# Shaping a nanobody against the D-serine dehydratase transcriptional activator

Our target is the D-serine dehydratase transcriptional activator of Gammaproteobacteria, possibly just one domain of it. The site we will look at is mostly helical, with charged side chains alongside aromatic ones.

Here is the target: METLKELGTRLLNGWQLSKLYTFEVAARHESFALAAEELSLTPSAVSHRINQLEEELGIQLFVRSHRKVELTHEGKRVFWALKVLAG

And here is the starting nanobody: QVQLQESGGGLVQAGGSLRLSCAASGTIYRIDYTGWYRQAPGKERELVAGILSSGSTYYADSVKGRFTISRDNAKNTVYLQMNSLKPEDTAVYYCAVNAYETDDPYTSRDYWGQGTQVTVSS

Folding the sequences together gives this model.
Amino acid sequence: METLKELGTRLLNGWQLSKLYTFEVAARHESFALAAEELSLTPSAVSHRINQLEEELGIQLFVRSHRKVELTHEGKRVFWALKVLAG
Amino acid sequence: QVQLQESGGGLVQAGGSLRLSCAASGTIYRIDYTGWYRQAPGKERELVAGILSSGSTYYADSVKGRFTISRDNAKNTVYLQMNSLKPEDTAVYYCAVNAYETDDPYTSRDYWGQGTQVTVSS
Repeated sequence: METLKELGTRLLNGWQLSKLYTFEVAARHESFALAAEELSLTPSAVSHRINQLEEELGIQLFVRSHRKVELTHEGKRVFWALKVLAG
Repeated sequence: QVQLQESGGGLVQAGGSLRLSCAASGTIYRIDYTGWYRQAPGKERELVAGILSSGSTYYADSVKGRFTISRDNAKNTVYLQMNSLKPEDTAVYYCAVNAYETDDPYTSRDYWGQGTQVTVSS
């Protein structure tokens, strides 16, 4: 399998890529509100895309509490796989 | 322009320890994350450990419990403490940072160091 990074960069078009892109931004910030600001979306739209991505992958990417959004172990694996760059 | 300087590599016996440093300098508005990667001869480059600006860390399964990534913000330096080294850890180790030179978050870039050799003998 090609690396997840290569897949992400090659597939940045379309609605599936928008969910992976939304995840990358949300993970970088560990904040749906900041991700929404960068993406020009509402925080609920960001959360919805992340929920859809989690359902499609069959894993939880974030742990959510009343005041905190942080990556799960699986979320960290996906994020850092996206960051494996060919130098 | 951002420059990275890795240091701390060398030859060490199996079971030994090394500490790698990655010092960032130049025009830096913000660093989003730093990763340590390694590449052994004939193999693909692989992520070893990463740290986000929040302090959240990640480790490859092959190094968990032996390697620790840490950051000294006062020195703009990220460290990789490598304990219980094995011959399989032999590789060139690279640091990479995702950084902004300005306050425009859309234009962040990845910057790479030149690499430092780590050799673990039996």

Residues are numbered sequentially along each chain, without an antibody numbering scheme. Every structure and binding change you will meet is computed, not measured. Each mutant is made from, and compared with, the best design so far, which we call the template.

## 1. Asp32Leu

If Asp32Leu is made, binding is likely to be better. The starting nanobody has no reliable placement on the target, whereas the mutant settles with Leu32, in CDR1, against target Arg28. Arginine has a hydrocarbon stem beneath its charge, and leucine plausibly suits that surface. This mutant becomes the template.

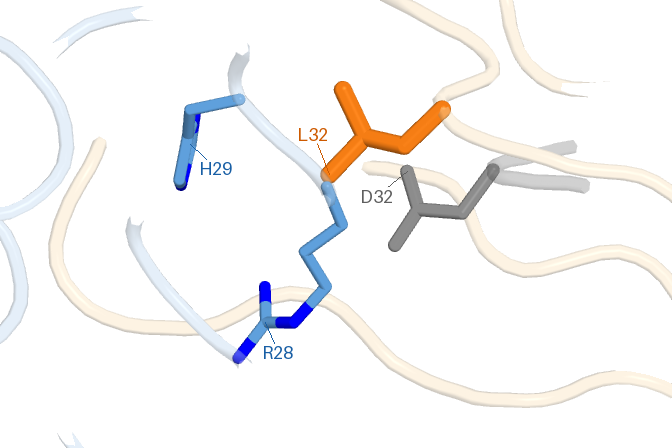
Asp32Leu beside target Arg28 and His29, with the old side chain gray, the new one orange and target residues blue. Here and below, any dashes link polar atoms that lie close in one sampled model; the description keeps to bonds found in a majority of the models.

## 2. Arg30Trp + Gly50Phe + Ile51Phe

With Arg30Trp + Gly50Phe + Ile51Phe introduced, predicted affinity falls sharply. In the template, CDR1's Arg30 grazes target His29 and Leu34, while CDR2's Gly50 and Ile51 brush target Trp80. The mutant has no dependable binding position. The added rings may crowd the interface or the nanobody itself, but we cannot single one out.

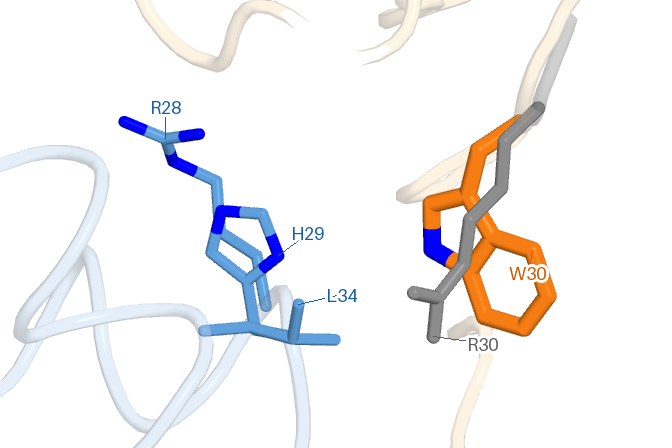
Arg30Trp, overlaid on the template's pose, with target Arg28, His29 and Leu34.

## 3. Arg30Asn + Tyr33Pro + Ile51Leu

Next is Arg30Asn + Tyr33Pro + Ile51Leu, which is predicted to bind far more weakly than the template. Of the residues replaced, CDR1's Tyr33 does most at the interface, lying against target Arg28, Phe79 and Lys83 and hydrogen-bonding to that lysine. Proline cannot supply that side-chain bond and constrains the backbone, making it a suspect for the model's failure to place this mutant.

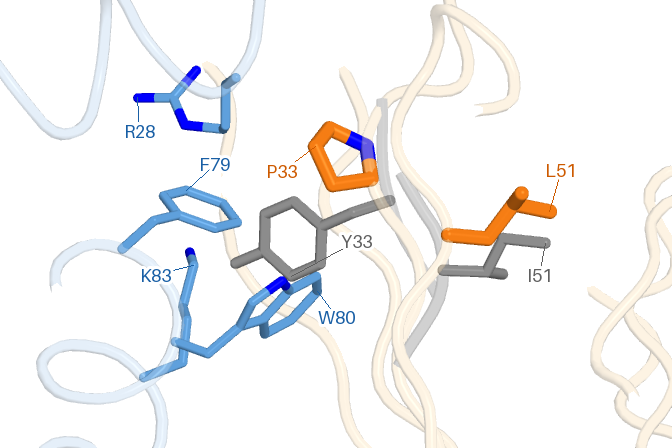
Tyr33Pro and Ile51Leu with target Arg28, Phe79, Trp80 and Lys83.

## 4. Arg30Thr + Tyr33Gln + Ile51Val

Arg30Thr + Tyr33Gln + Ile51Val is worth a look, because it hardly moves predicted binding. Thr30 makes no lasting contact, and Val51 still skims target Trp80. Gln33 rests on target Phe79 and Trp80, giving up Arg28 and Lys83.

Elsewhere, the nanobody's Asp110 forms a salt bridge with that lysine, its Tyr37 meets target Val84, and its Arg45 hydrogen-bonds to the backbone of target Gly87. Gains and losses seem to cancel, and we keep the template.

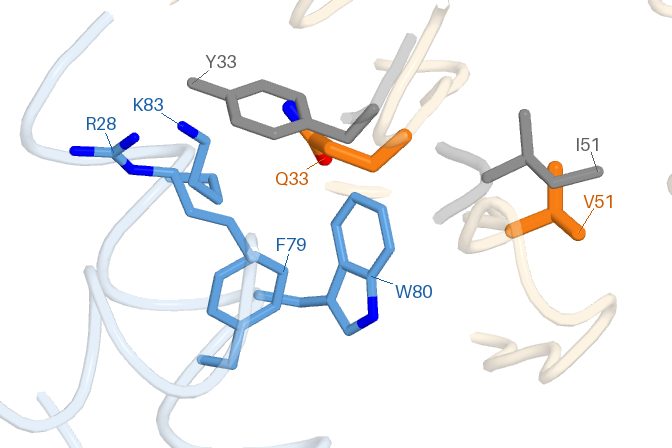
Tyr33Gln and Ile51Val with target Arg28, Phe79, Trp80 and Lys83.

## 5. Ser54Glu

If we make Ser54Glu, binding is likely to be comparable. Ser54, in CDR2, hydrogen-bonds to target Glu30 through both side chain and backbone. Glutamate keeps the backbone bond and leans on Glu30, but brings like charges together.

The nanobody's Leu32, Leu52 and Ser56 gain contact with target His29, Arg28 and Lys76, respectively, while its Tyr33 leaves Phe79 and its Tyr100 loses a hydrogen bond to His29. It looks like an even trade, and Ser54 stays.

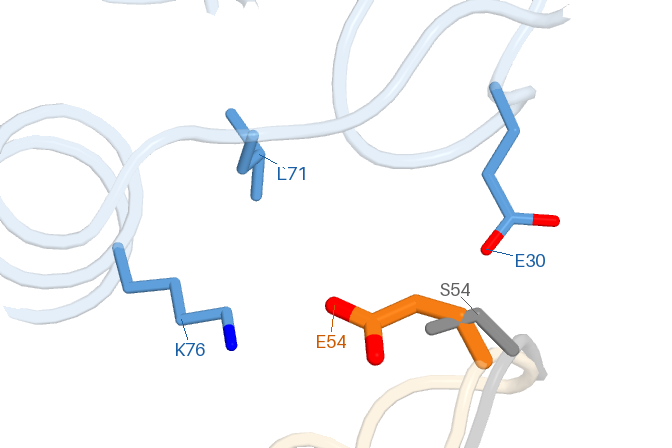
Ser54Glu with target Glu30, Leu71 and Lys76.

## 6. Leu32Val + Leu52His + Tyr100Asp

With Leu32Val + Leu52His + Tyr100Asp, modelled affinity drops steeply, and no convincing complex emerges. In the template, Leu32 touches target Arg28, and CDR2's Leu52 sits on target Phe79 and Trp80. CDR3's Tyr100 lies against target His29 and hydrogen-bonds to it and Glu38. Shorter reach at 32, polarity against the aromatic rings, or an acid near Glu38 could each contribute.

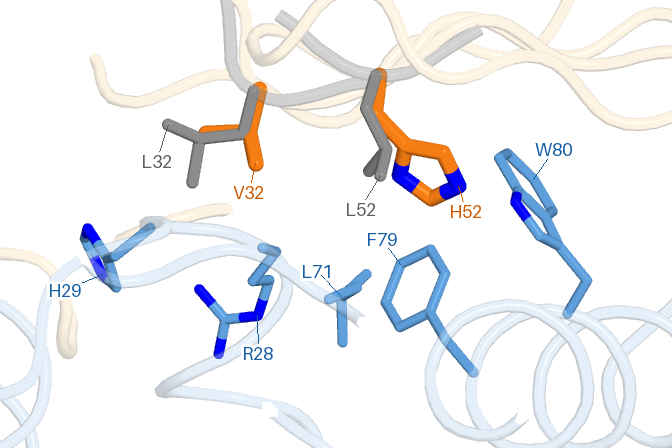
Leu52His and Leu32Val, overlaid on the template's pose, with target Arg28, His29, Phe79 and Trp80.

## 7. Leu32Tyr + Tyr58Arg + Pro105Lys

Now take Leu32Tyr + Tyr58Arg + Pro105Lys, expected to bind much more weakly than the template. Besides enlarging the residue next to target Arg28, it removes CDR2's Tyr58 ring from target Leu4 and Trp80, and CDR3's Pro105 from target Glu37. Lysine might seem a natural partner for that glutamate, but the mutant cannot be placed reliably, and any benefit is hidden among the other mutations.

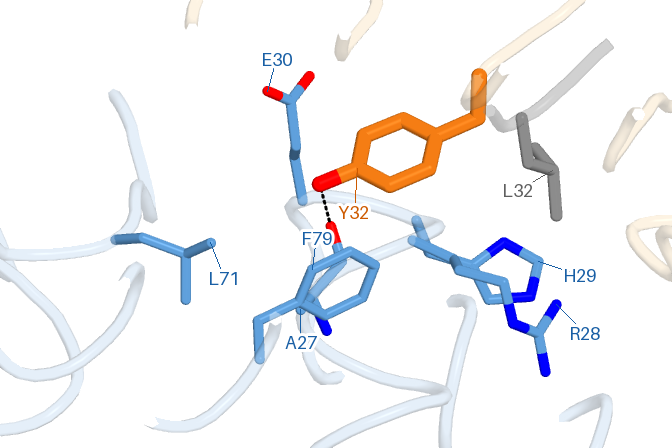
Leu32Tyr with target Arg28, His29, Glu30 and Phe79.

## 8. Ser108Asp

Ser108Asp deserves attention because it impairs predicted binding. Ser108, in CDR3, lightly touches target Arg28, so you might expect aspartate to form a salt bridge. Instead, the binding position becomes uncertain. The contacts do not explain why, and we keep the serine.

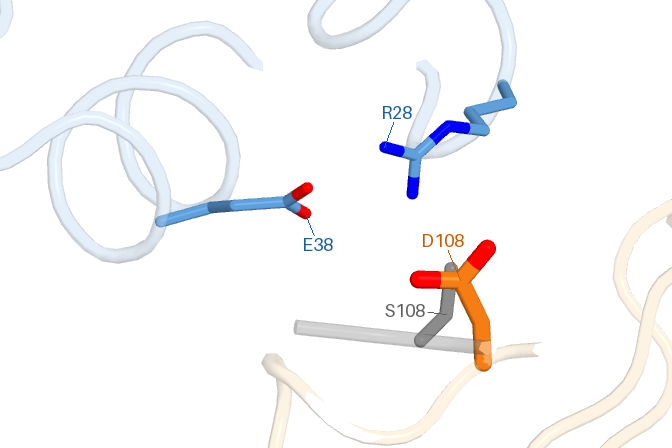
Ser108Asp with target Arg28 and Glu38.

## 9. Arg30Met

If Arg30Met is made, binding is likely to be poorer. Arginine's faint contact with target His29 and Leu34 disappears, and the nanobody's Ser54 loses its backbone hydrogen bond to target Glu30. That more distant loss may be the cost, since threonine also made no steady contact here and was tolerated alongside other mutations. Arg30 remains.

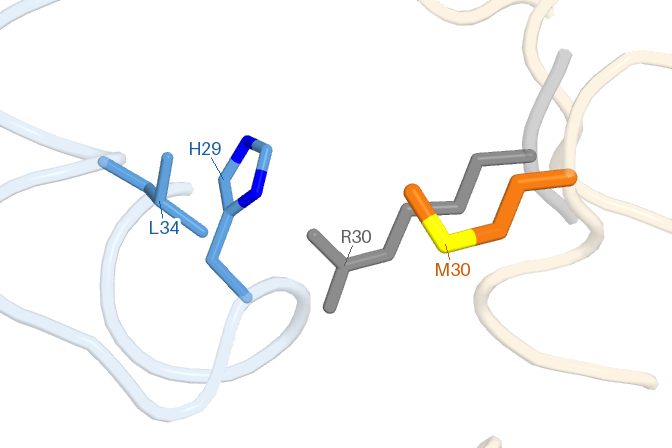
Arg30Met with target His29 and Leu34.

## 10. Tyr33Lys + Leu52Gly + Ser56Asn

With Tyr33Lys + Leu52Gly + Ser56Asn introduced, computed affinity falls a long way, leaving no trustworthy pose. Lysine at 33 would put positive charge where tyrosine met target Arg28 and Lys83. Glycine at 52 removes the side chain covering target Phe79 and Trp80. Both seem likelier causes than the change at CDR2's Ser56, which only brushed target Lys76.

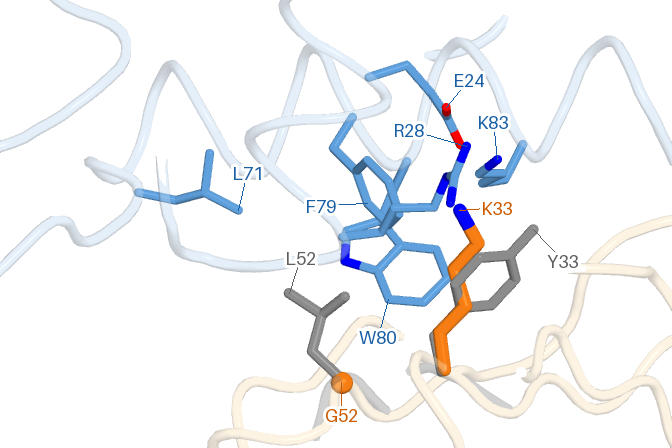
Tyr33Lys and Leu52Gly, overlaid on the template's pose, with target Arg28, Phe79, Trp80 and Lys83.

## 11. Tyr58Pro

We come to Tyr58Pro, which is predicted to bind far more weakly than the template. Tyrosine offers a broad ring to target Leu4 and Trp80, and with proline the model finds no settled complex. This mutation stands alone, so position 58 matters, though the cause could be lost ring contact, a distorted backbone, or both.

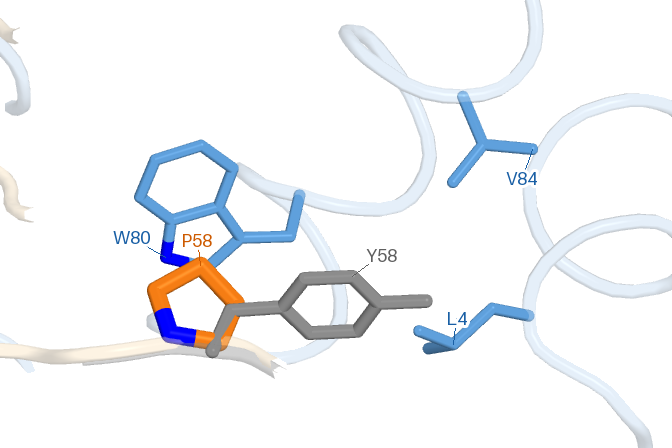
Tyr58Pro, overlaid on the template's pose, with target Leu4, Trp80 and Val84.

## 12. Ser54Asn + Asn98Gly + Tyr100Gly

Ser54Asn + Asn98Gly + Tyr100Gly is instructive because it severely impairs predicted binding. It alters the serine bonded to target Glu30 and strips CDR3 of Asn98, which skims target Arg28, and Tyr100, which engages target His29 and Glu38. Glycines so close together may leave the loop too flexible, which would fit the lack of a definite pose.

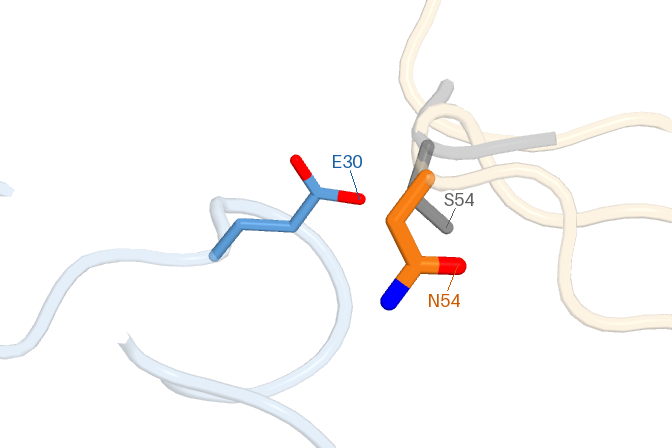
Ser54Asn with target Glu30.

## 13. Leu52Tyr + Tyr100Ala

If Leu52Tyr + Tyr100Ala is made, binding is likely to be far poorer. Alanine cannot make Tyr100's hydrogen bonds, and tyrosine may be too bulky for Leu52's place on target Phe79 and Trp80. Again there is no reliable complex. Every replacement of Leu52 has fared badly, though always in company, and the template still carries only Asp32Leu.

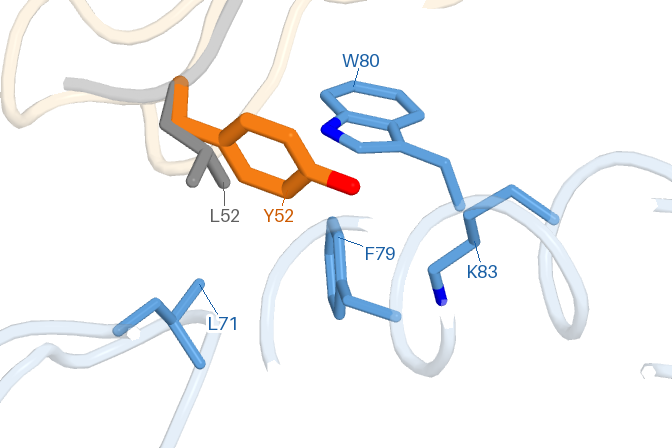
Leu52Tyr, overlaid on the template's pose, with target Leu71, Phe79, Trp80 and Lys83.

## 14. Thr34Ser + Asp103Ser + Tyr106His

With Thr34Ser + Asp103Ser + Tyr106His introduced, predicted affinity rises. In CDR3, Tyr106 only grazed target Glu37 and Glu38, whereas histidine nestles against Glu38 and hydrogen-bonds to its backbone. CDR1's position 34 still just brushes target Trp80. CDR3's position 103 makes no steady contact either way, though shedding an acid may help a loop facing glutamates.

Histidine makes the visible difference, but the credit belongs to the set, which becomes the template.

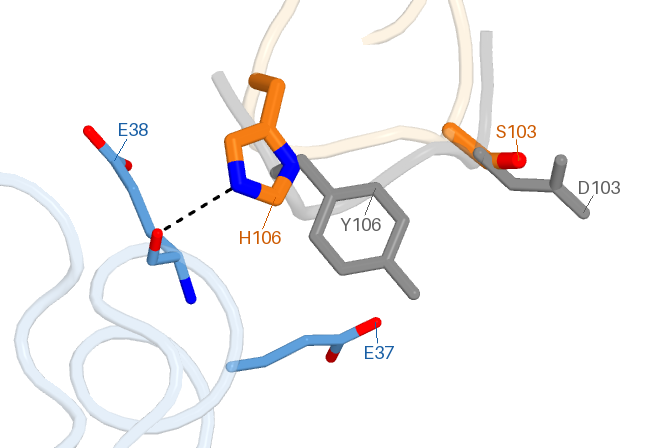
Tyr106His and Asp103Ser with target Glu37 and Glu38.

## 15. Tyr33His

Next comes Tyr33His, expected to bind more strongly than the template. Tyr33 now contacts target Arg28, Phe79, Trp80 and Lys83. Histidine lets go of Arg28 but keeps the rest, including the hydrogen bond to Lys83. The nanobody's Tyr37 gains contact with target Val84, while its Pro105 slips off target Glu38. Perhaps the smaller ring lets the framework settle closer. We carry His33 forward.

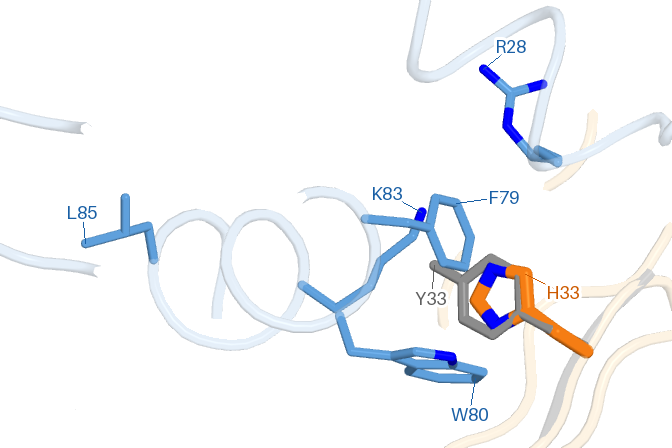
Tyr33His with target Arg28, Phe79, Trp80 and Lys83.

## 16. Ser53Lys + Tyr100Ser

Ser53Lys + Tyr100Ser is worth examining because it improves predicted binding. CDR2's Ser53 had only glancing contact with target Glu30. Lys53 hydrogen-bonds to the backbone of target His29 and, through its own backbone, to Glu30.

Ser100 gives up tyrosine's contact and hydrogen bond with His29, so that ring is dispensable in this setting. The nanobody's His33 and Asn98 close onto target Arg28, although its Asp104 approaches the like-charged target Glu37. The new bonds plausibly outweigh the costs, but neither mutation is tested alone. Both are kept.

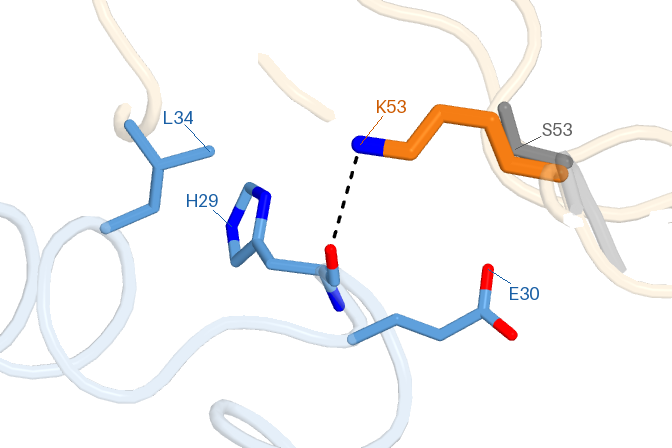
Ser53Lys with target His29, Glu30 and Leu34.

## What this target wants

That last mutant is the best overall, with a confidently modelled interface and far better predicted binding than the start. It carries Asp32Leu + Tyr33His + Thr34Ser + Ser53Lys + Tyr100Ser + Asp103Ser + Tyr106His.

Its sequence is: QVQLQESGGGLVQAGGSLRLSCAASGTIYRILHSGWYRQAPGKERELVAGILKSGSTYYADSVKGRFTISRDNAKNTVYLQMNSLKPEDTAVYYCAVNASETSDPHTSRDYWGQGTQVTVSS

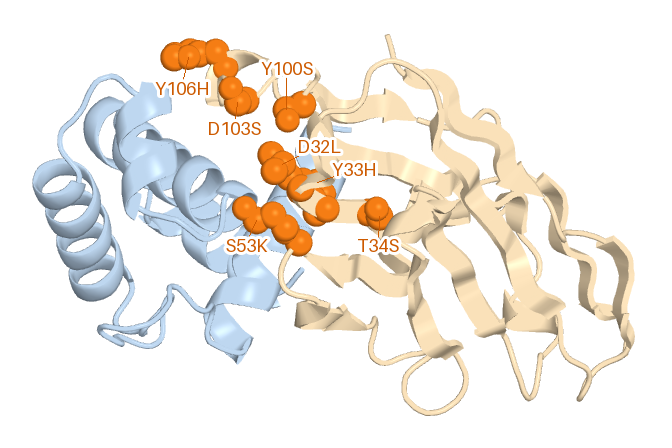
The final complex, with the target pale blue, the nanobody pale orange and side chains that differ from the start as orange spheres.

The predictions favor covering target Phe79 and Trp80 with a medium-sized hydrophobic residue, Leu52, and a compact ring, His33, which also hydrogen-bonds to target Lys83. Tyr58 lays a broad ring against target His73, Lys76, Arg77 and Trp80. The framework helps, with Leu47 on target Trp80, Tyr37 on Val84, and Arg45 and Trp112 at Gly87.

At target Arg28 and His29, the predictions favor leucine over aspartate at nanobody position 32, with Asn98 alongside and a neutral Ser108 hydrogen-bonding to the arginine. Polar partners complete the interface: Lys53 and Ser54 at target His29 and Glu30, Ser56 and the Thr57 backbone at target Lys76, and His106, beside Pro105, at target Glu38.

They disfavor proline at 58, aspartate at 108 and methionine at 30. More tentatively, since the evidence comes from combined mutations, they argue against replacing Leu52, putting proline or lysine at 33, crowding 30, 50 and 51 with rings, or loosening CDR3 with glycines.